A nanobody against the phosphohistidine phosphatase SixA

The target is the phosphohistidine phosphatase SixA from Cellvibrionaceae.

Target sequence: MELFVLRHGHAEAEASSDSLRPLSATGAKEIAEIYSKCSDSLANVELILVSPYVRAQQTLSTLTDLSPHLQNVPQQTTTLLVPGASSMAIIDYLYTQATECSVGSILLVSHQPLVGTLVDSLCNLDPGCYRMGTAAMASIDADVVAAGCAELRWLRHP

Starting nanobody, numbered sequentially along the chain: DVQLVESGGGSVQAGGSLRLSCAASGKGFIPFNMGWFRQAPGKEREGVAAGNTIFDTTYYADSVKGRFTVSLDNAENTVYLQMNSLKPEDTALYYCAASVIDNDNPLRPSGYDYWGQGTQVTVSS

Here is the predicted structure of the unmutated complex.
């Protein structure tokens, strides 16, 4: 399985709650920049998993506005990708998609600290070895979707 | 390992009230929807009421609107069903359910992957 882990773009500081903080204008520019660096790699994505938080949803909509291919990819909104979620829970779900649903390439749109923990866990990396800033994207090659069983192909920043 | 633990079932006379509760356990488990379903003898399982934990929206079957109230305690991963003005036709086994994926109809059983054991509600005339 090929995994792409995207941290949402820069978000506004003010909202009625954290889940409602919207993507900023700076965040939208970051998404355009990371897309320009990754568009060829994303051409084979078969499924998109995205956090219900507004900034993640808007990150995805900004990305799909730039990509005709991604507009046609099935999307699942899930609490497996909210900031406080367990990396084990999303790893188990990805394993099921790979083995039971034969999904070969997935884009995840999520938040810190989860995106960092997920990359570190899958790729057996020391915590803090790689920094995932806003709109950073990691590409992971996971023949087996399990902790310590994947390889980080690249990490790109906007 | 996610577990849903229901409580509050029992017997009441028609016109009475009951309050069901269901706590979801599991480290890092964050439900998207939690809901209540019921199955009477000889009938299919049907959605009763559900709530969305992220947006605080609620959903009700037409047969229970105005009588039942669903509420969520997101800090405790707990869903409640306040059942007022109970009728004999409300007699059923009541199930708690949870999902982590958004679904198009929160009252459809097929959208839920986590289920409790059920609690009996019996309403006598």
């Amino acid at each position: 399985m090929e995994l792409f882990v995207l941290r949402h773009g820069h978000a506004e500081a003010e909202a009625s709650s954290d889940s409602l903080r919207p993507l900023s204008a700076t965040g939208a520019k970051e998404i355009a920049e990371i897309y320009s660096k990754c568009s060829d790699s994303l051409a084979n994505v078969e499924l998109i998993l995205v956090s219900p938080y507004v900034r993640a949803q808007q990150t995805l909509s900004t990305l799909t506005d730039l990509s005709p291919h991604l507009q046609n990819v099935p999307q699942q909104t899930t609490t497996l990708l909210v900031p406080g979620a367990s990396s084990m829970a999303i790893i188990d779900y990805l394993y099921t998609q790979a083995t039971e649903c034969s999904v070969g390439s997935i884009l995840l749109v999520s938040h810190q600290p989860l995106v960092g923990t997920l990359v570190d866990s899958l790729c057996n990396l020391d915590p803090g070895c790689y920094r995932m800033g806003t709109a950073a994207m990691a590409s992971i090659d996971a023949d087996v979707v399990a902790a310590g069983c994947a390889e980080l192909r690249w990490l790109r920043h906007p | 390992d996610v577990q849903l633990v229901e409580s509050g079932g029992g017997s009441v006379q028609a016109g009475g009230s009951l309050r069901l509760s269901c706590a979801a356990s599991g480290k890092g488990f964050i439900p998207f929807n939690m809901g209540w379903f019921r199955q009477a003898p000889g009938k299919e399982r049907e959605g009763v009421a559900a709530g969305n934990t992220i947006f605080d929206t609620t959903y009700y079957a037409d047969s229970v609107k105005g009588r039942f109230t669903v509420s969520l305690d997101n800090a405790e991963n707990t869903v409640y069903l306040q059942m007022n003005s109970l009728k004999p036709e409300d007699t059923a086994l009541y199930y708690c359910a949870a999902s982590v994926i958004d679904n198009d109809n929160p009252l459809r059983p097929s959208g839920y992957d986590y289920w409790g054991q059920g609690t009996q509600v019996t309403v006598s005339s």

All structures and effects described here come from computation, and none was measured in an experiment.

Round 1. The first swaps are F32->Q/F55->M. The nanobody's F32, in CDR1, rests against the target's P52, T77 and T79, and its F55, in CDR2, also leans on P52. Predicted affinity is much lower, and the starting design remains the running best. The variant has no reliable placement on the target. Both aromatic rings next to the proline are replaced by flexible side chains, which probably costs nonpolar packing, though the loss cannot be divided between them.

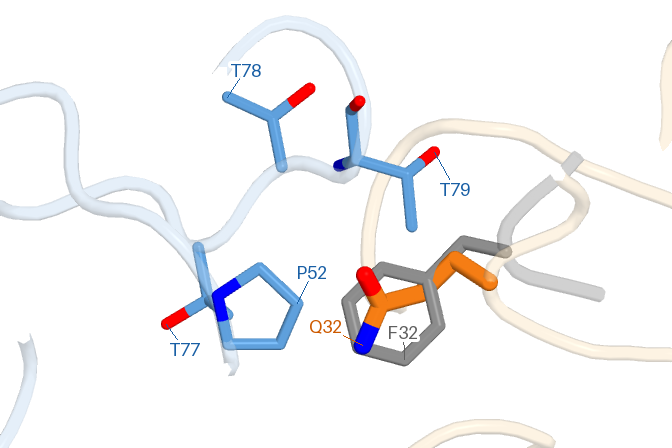
F32->Q beside target P52, T77, T78 and T79, with the old side chain in gray, the new one in orange and the target's residues in blue. The close-ups each come from a single predicted structure, whose polar contacts are dashed; a bond that most other predictions lack is treated as absent in the text.

Round 2. F32->L/I101->F changes the ring that lies on target P52, T77 and T79, along with a CDR3 isoleucine whose only partner is target Y93. The pair is computed to be favorable and becomes the running best. L32 keeps the same neighbors, while F101 reaches the target's Q76, T78 and L80 as well as Y93. The binder's V100 gains a backbone hydrogen bond to T79, although its I30 loses touch with G84 and A85, and its F55 with P52. The wider reach of the new ring is the likeliest source of the gain, but neither swap is tested alone.

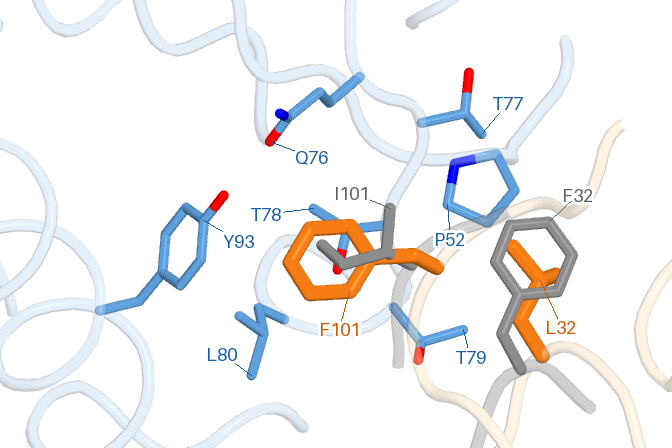
I101->F and F32->L with target P52, Q76, T77, T78, T79, L80 and Y93.

Round 3. Both swaps in P31->L/L32->I fall in CDR1, where P31 only grazes target T79 and L32 sits against P52, T77 and T79. The variant is expected to be a far weaker binder and is dropped. No dependable complex emerges. The proline may matter for holding the loop's shape, or isoleucine, which branches close to the backbone, may fit poorly where leucine does.

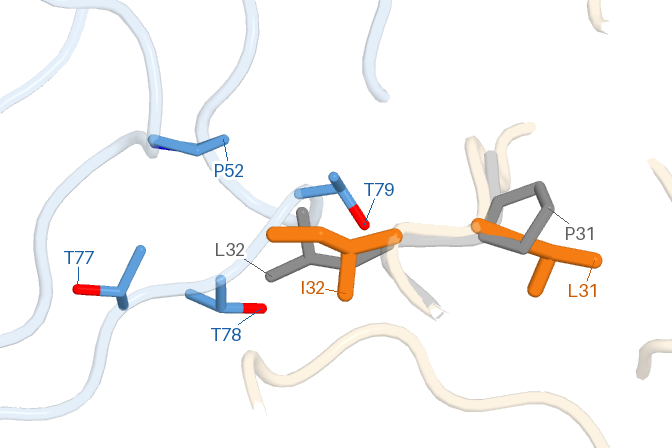
L32->I and P31->L near target P52, T77, T78 and T79.

Round 4. I30->V/L32->W/F101->Y alters three nonpolar residues. I30 lies against target T79 and V82 and makes a backbone hydrogen bond to T79, L32 covers P52, T77 and T79, and F101 meets Q76, T78, L80 and Y93. The combination is expected to hurt badly, so the round 2 design stays. The model cannot place this variant with confidence. A shorter side chain at 30, a much bulkier one at 32 and an added hydroxyl at 101 could each spoil a close fit.

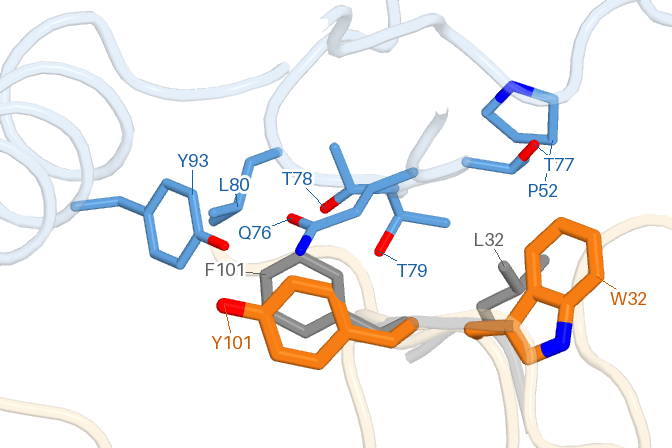
F101->Y and L32->W with target P52, Q76, T77, T78, T79, L80 and Y93.

Round 5. Next comes P31->I/L32->F/V100->R. P31 brushes target T79, and L32 touches P52, T77 and T79. V100, in CDR3, nestles against the target's L80 and forms backbone hydrogen bonds with T78 and T79. Predicted affinity falls sharply, the binding mode is uncertain, and the running best is unchanged. Since the starting design accommodates F32, suspicion falls on the lost proline or on the arginine, which brings a long, charged side chain to a spot beside a leucine.

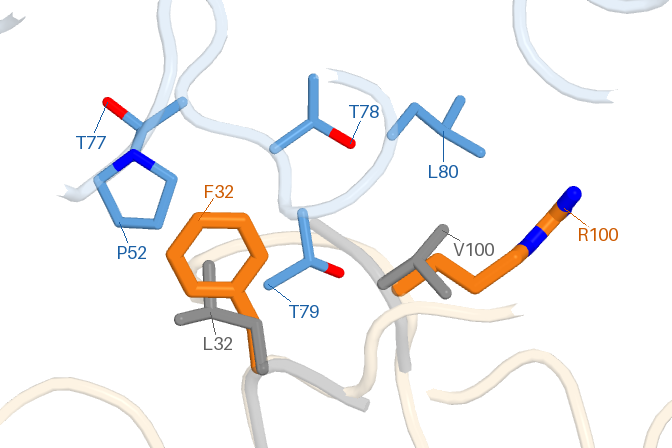
L32->F and V100->R, with the variant laid onto the earlier design's pose, beside target P52, T77, T78, T79 and L80.

Round 6. G28->T/T53->F/D102->Y touches all three CDRs. The binder's G28 and T53 have no stable contact with the target, while D102 lies against target T77 and pairs with it backbone to backbone. These swaps are expected to help, and all three are carried forward. T28 now meets the target's S86, Y102 keeps both interactions with T77, and F53 still has no regular partner. The added contact may contribute, as may removing a charge beside T77 or stiffening CDR1 by replacing a glycine.

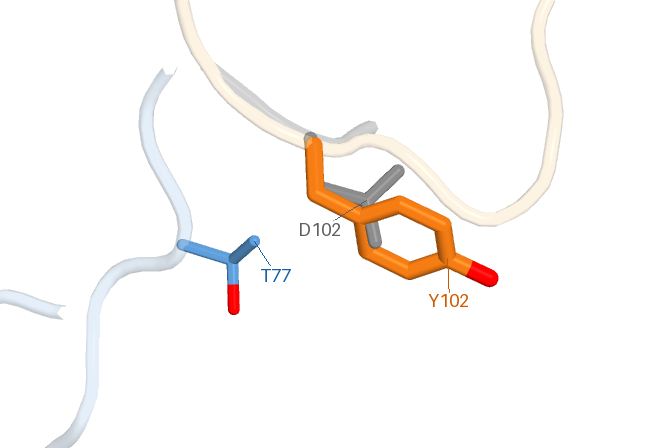
D102->Y next to target T77.

Round 7. I54->N/F101->Y makes two contact residues more polar. The binder's I54, in CDR2, sits on target P52, Y53 and T79, and F101 at this stage touches Q76, T78 and Y93. The result is computed to be strongly unfavorable, leaving the round 6 design in place. There is no trustworthy pose to inspect. Asparagine is plausibly a poor match for the rings of a proline and a tyrosine. Y101 has also now appeared in both this setback and round 4, though never on its own.

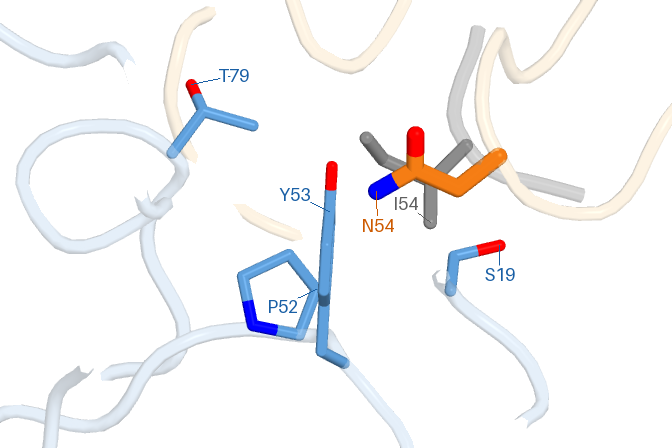
I54->N, with the variant laid onto the earlier design's pose, near target S19, P52, Y53 and T79.

Round 8. I30->L/V100->W changes residues that each make a backbone hydrogen bond to target T79. In the running best, I30 also lies along T79, V82, G84 and A85, while V100 bonds to T78 and touches L80. A much weaker binder is expected, and the swaps are discarded. The variant finds no convincing position on the target. Both new residues are hydrophobic, so shape is the more likely problem: tryptophan may be too large where the backbones approach closely, and leucine may not follow the target loop as isoleucine does.

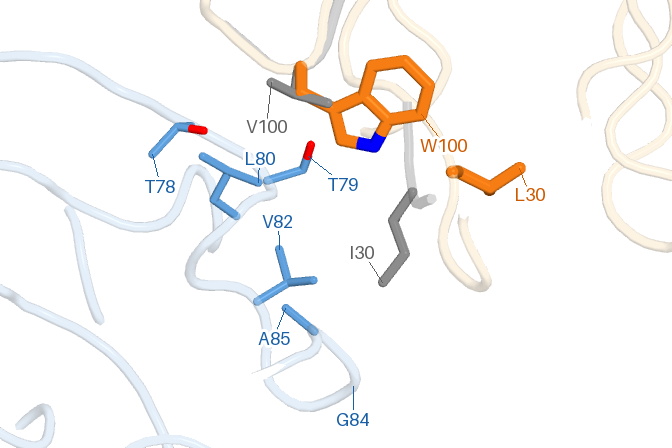
V100->W and I30->L with target T78, T79, L80, V82, G84 and A85.

Round 9. In L32->F/Y102->G, one side chain grows and another disappears. L32 currently touches target P52 and T79, and Y102 rests on T77 while sharing a backbone hydrogen bond with it. Predicted affinity is higher, making this the new running best. F32 reaches T77 in addition to P52 and T79, and G102 keeps the backbone bond. Aspartate, tyrosine and glycine all make that bond, which suggests that position 102 works mainly through its main chain. Removing the tyrosine may also leave the ring at 32 more room against T77.

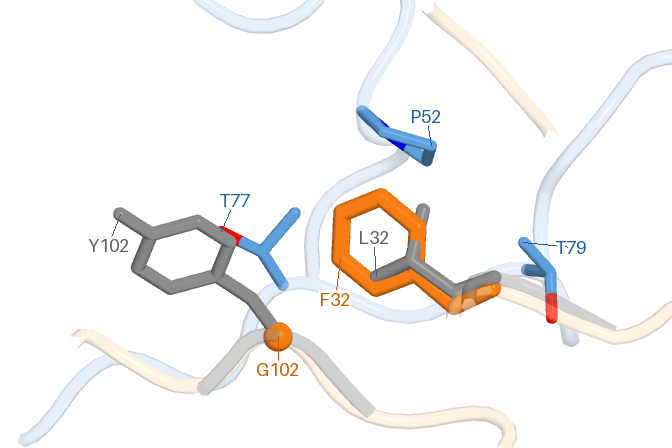
L32->F and Y102->G beside target P52, T77 and T79.

Round 10. The swaps are N33->Y/N52->D/I54->V. The binder's N33 and N52 make no lasting contact with the target, whereas its I54 lies on target P52, Y53 and T79. The set is computed to be favorable and is kept. The binder's V54 gives up T79, holds on to P52 and Y53 and gains a backbone hydrogen bond to target S19, which the neighboring F55 now touches too. The smaller valine may let CDR2 settle toward the helix carrying S19. Y33 and D52 remain without steady partners, so the contacts do not reveal what they contribute.

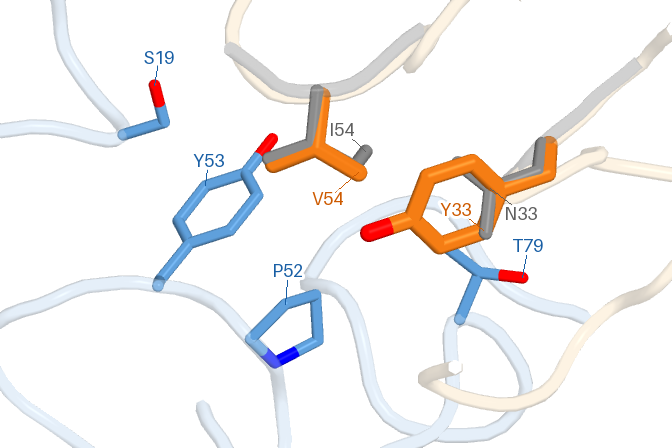
I54->V and N33->Y with target S19, P52, Y53 and T79.

Round 11. P31->V/F101->S replaces the proline that skims target T79 and the ring that contacts Q76, T78 and Y93. The swaps are expected to hurt a great deal, and the round 10 design stands. The nanobody is modelled in a different pose, with V31 making a backbone hydrogen bond to target R131 and S101 just brushing P113. Serine cannot cover the surface that phenylalanine does, and losing it, perhaps together with the proline's restraint, probably undermines the original arrangement.

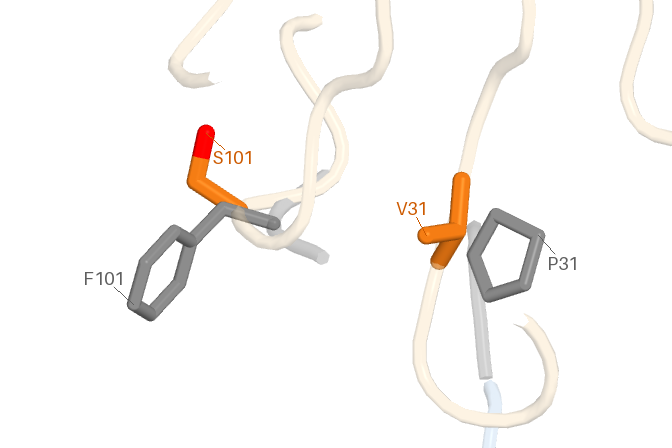
F101->S and P31->V, with the old binder laid onto the new pose and no target residue close enough to be drawn.

Round 12. With T28->S/I30->R/F101->I, the residues at stake are T28 on target S86, F101 on Q76, T78 and Y93, and I30, which touches T79, V82 and A85 and has its backbone bond to T79. Predicted affinity is far lower, so nothing is retained. The pose shifts again: S28 has no stable partner, R30 makes only glancing contact with target R131, and I101 forms a backbone hydrogen bond to Q112. The starting design holds the original site with I101 and no side chain at 28, which makes arginine on the largely nonpolar V82 and A85 patch the leading suspect.

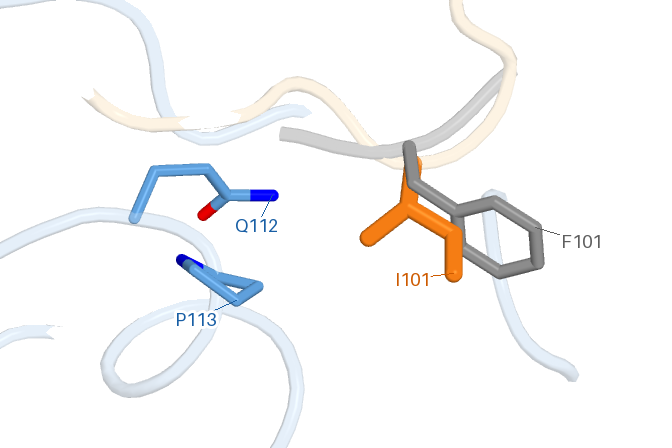
F101->I, with the old binder laid onto the new pose, near target Q112 and P113.

Round 13. I30->Y/F32->N changes the CDR1 residues that share target T79, with I30 also touching V82 and A85, and F32 touching P52 and T77. This is computed to be highly unfavorable and is set aside. No well-defined complex is predicted. Tyrosine may be too bulky for the isoleucine's place, and asparagine, like glutamine in round 1, offers a polar amide where a nonpolar side chain has served.

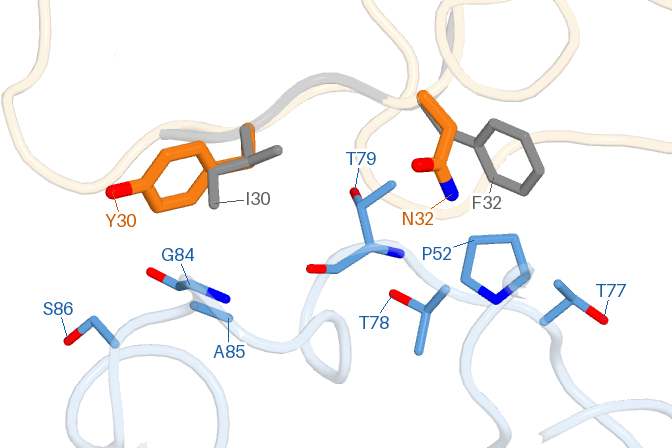
I30->Y and F32->N, with the variant laid onto the earlier design's pose, beside target P52, T77, T78, T79, G84, A85 and S86.

Round 14. The variant carries I30->D/F32->R/V54->I. I30 contacts target T79, V82 and A85, F32 contacts P52, T77 and T79, and the binder's V54 sits on P52 and Y53 with a backbone bond to S19. It is expected to be a much weaker binder, and the running best holds. Its position on the target is unresolved. Earlier designs accommodate I54, so the likelier cause is the charges at 30 and 32, which would be costly to bury against these uncharged residues.

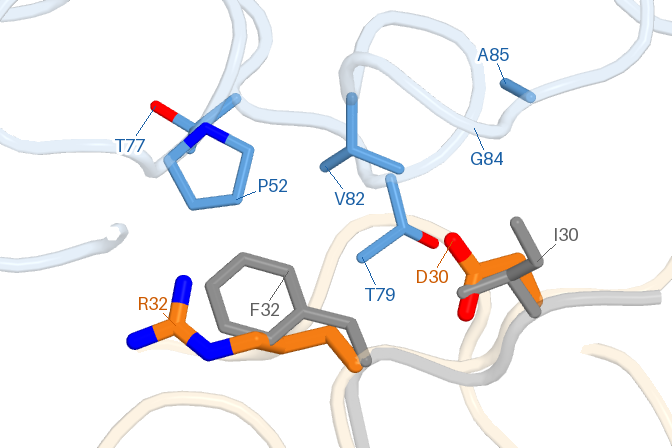
F32->R and I30->D, with the variant laid onto the earlier design's pose, near target P52, T77, T79, V82, G84 and A85.

Round 15. F32->V/F101->E/G102->F removes the rings lying on target P52, T77 and T79 and on Q76, T78 and Y93, and adds one at the glycine that pairs with the T77 backbone. Predicted affinity drops steeply, and the swaps are not kept. Here too the model yields no credible pose. Valine is probably too short at 32, and glutamate a poor substitute for a nonpolar ring at 101. Tyrosine is tolerated at 102 alongside L32, so the new ring is a less obvious culprit.

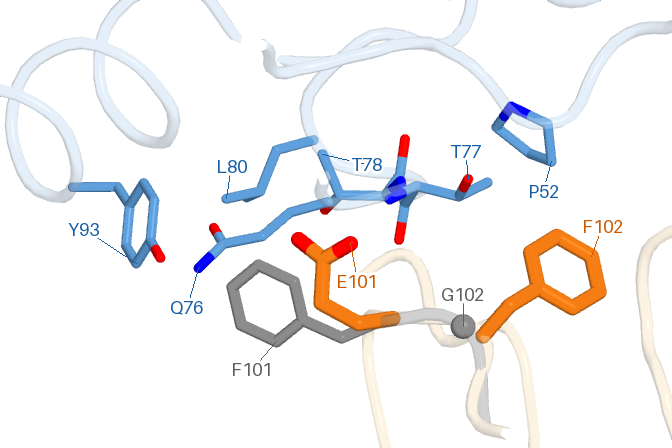
F101->E and G102->F, with the variant laid onto the earlier design's pose, beside target P52, Q76, T77, T78, L80 and Y93.

The best design overall is the one from round 10, which differs from the start by G28->T/N33->Y/N52->D/T53->F/I54->V/I101->F/D102->G. Its predicted affinity is far higher than that of the starting nanobody, and its interface is modelled with confidence.

Final sequence: DVQLVESGGGSVQAGGSLRLSCAASGKTFIPFYMGWFRQAPGKEREGVAAGDFVFDTTYYADSVKGRFTVSLDNAENTVYLQMNSLKPEDTALYYCAASVFGNDNPLRPSGYDYWGQGTQVTVSS

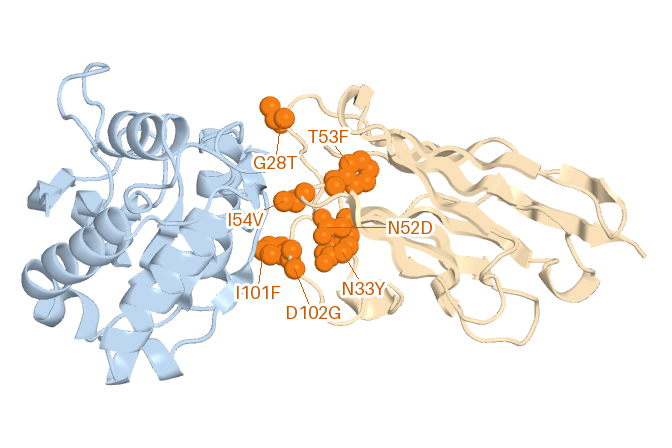
The whole final complex, with the target in pale blue, the binder in pale orange and the side chains that differ from the start as orange spheres.

For this target, the predictions favor backbone hydrogen bonds to T77, T78 and T79, surrounded by well-fitted nonpolar side chains. The binder's I30, V100 and G102 supply those bonds. Isoleucine at 30 also covers target V82 and A85, valine at 100 sits against L80, and position 102 needs no side chain. Phenylalanine is preferred at 101, against target Q76, T78 and Y93, and phenylalanine or leucine suits 32, over P52 and T79. In CDR2, the binder's V54 lies on target P52 and Y53 and bonds to S19, while F55 spans S19, L20 and P52. At the edge, the binder's T28 adds a contact with S86.

The predictions argue against charged or polar replacements at binder positions 30, 32, 54, 100 and 101, against tryptophan at 32 or 100, and against losing P31. Even similar side chains, such as leucine or valine at 30 and tyrosine at 101, appear only in variants predicted to bind much more weakly. Because every round combines swaps, these preferences are inferred from patterns across variants, and no single swap's effect is established.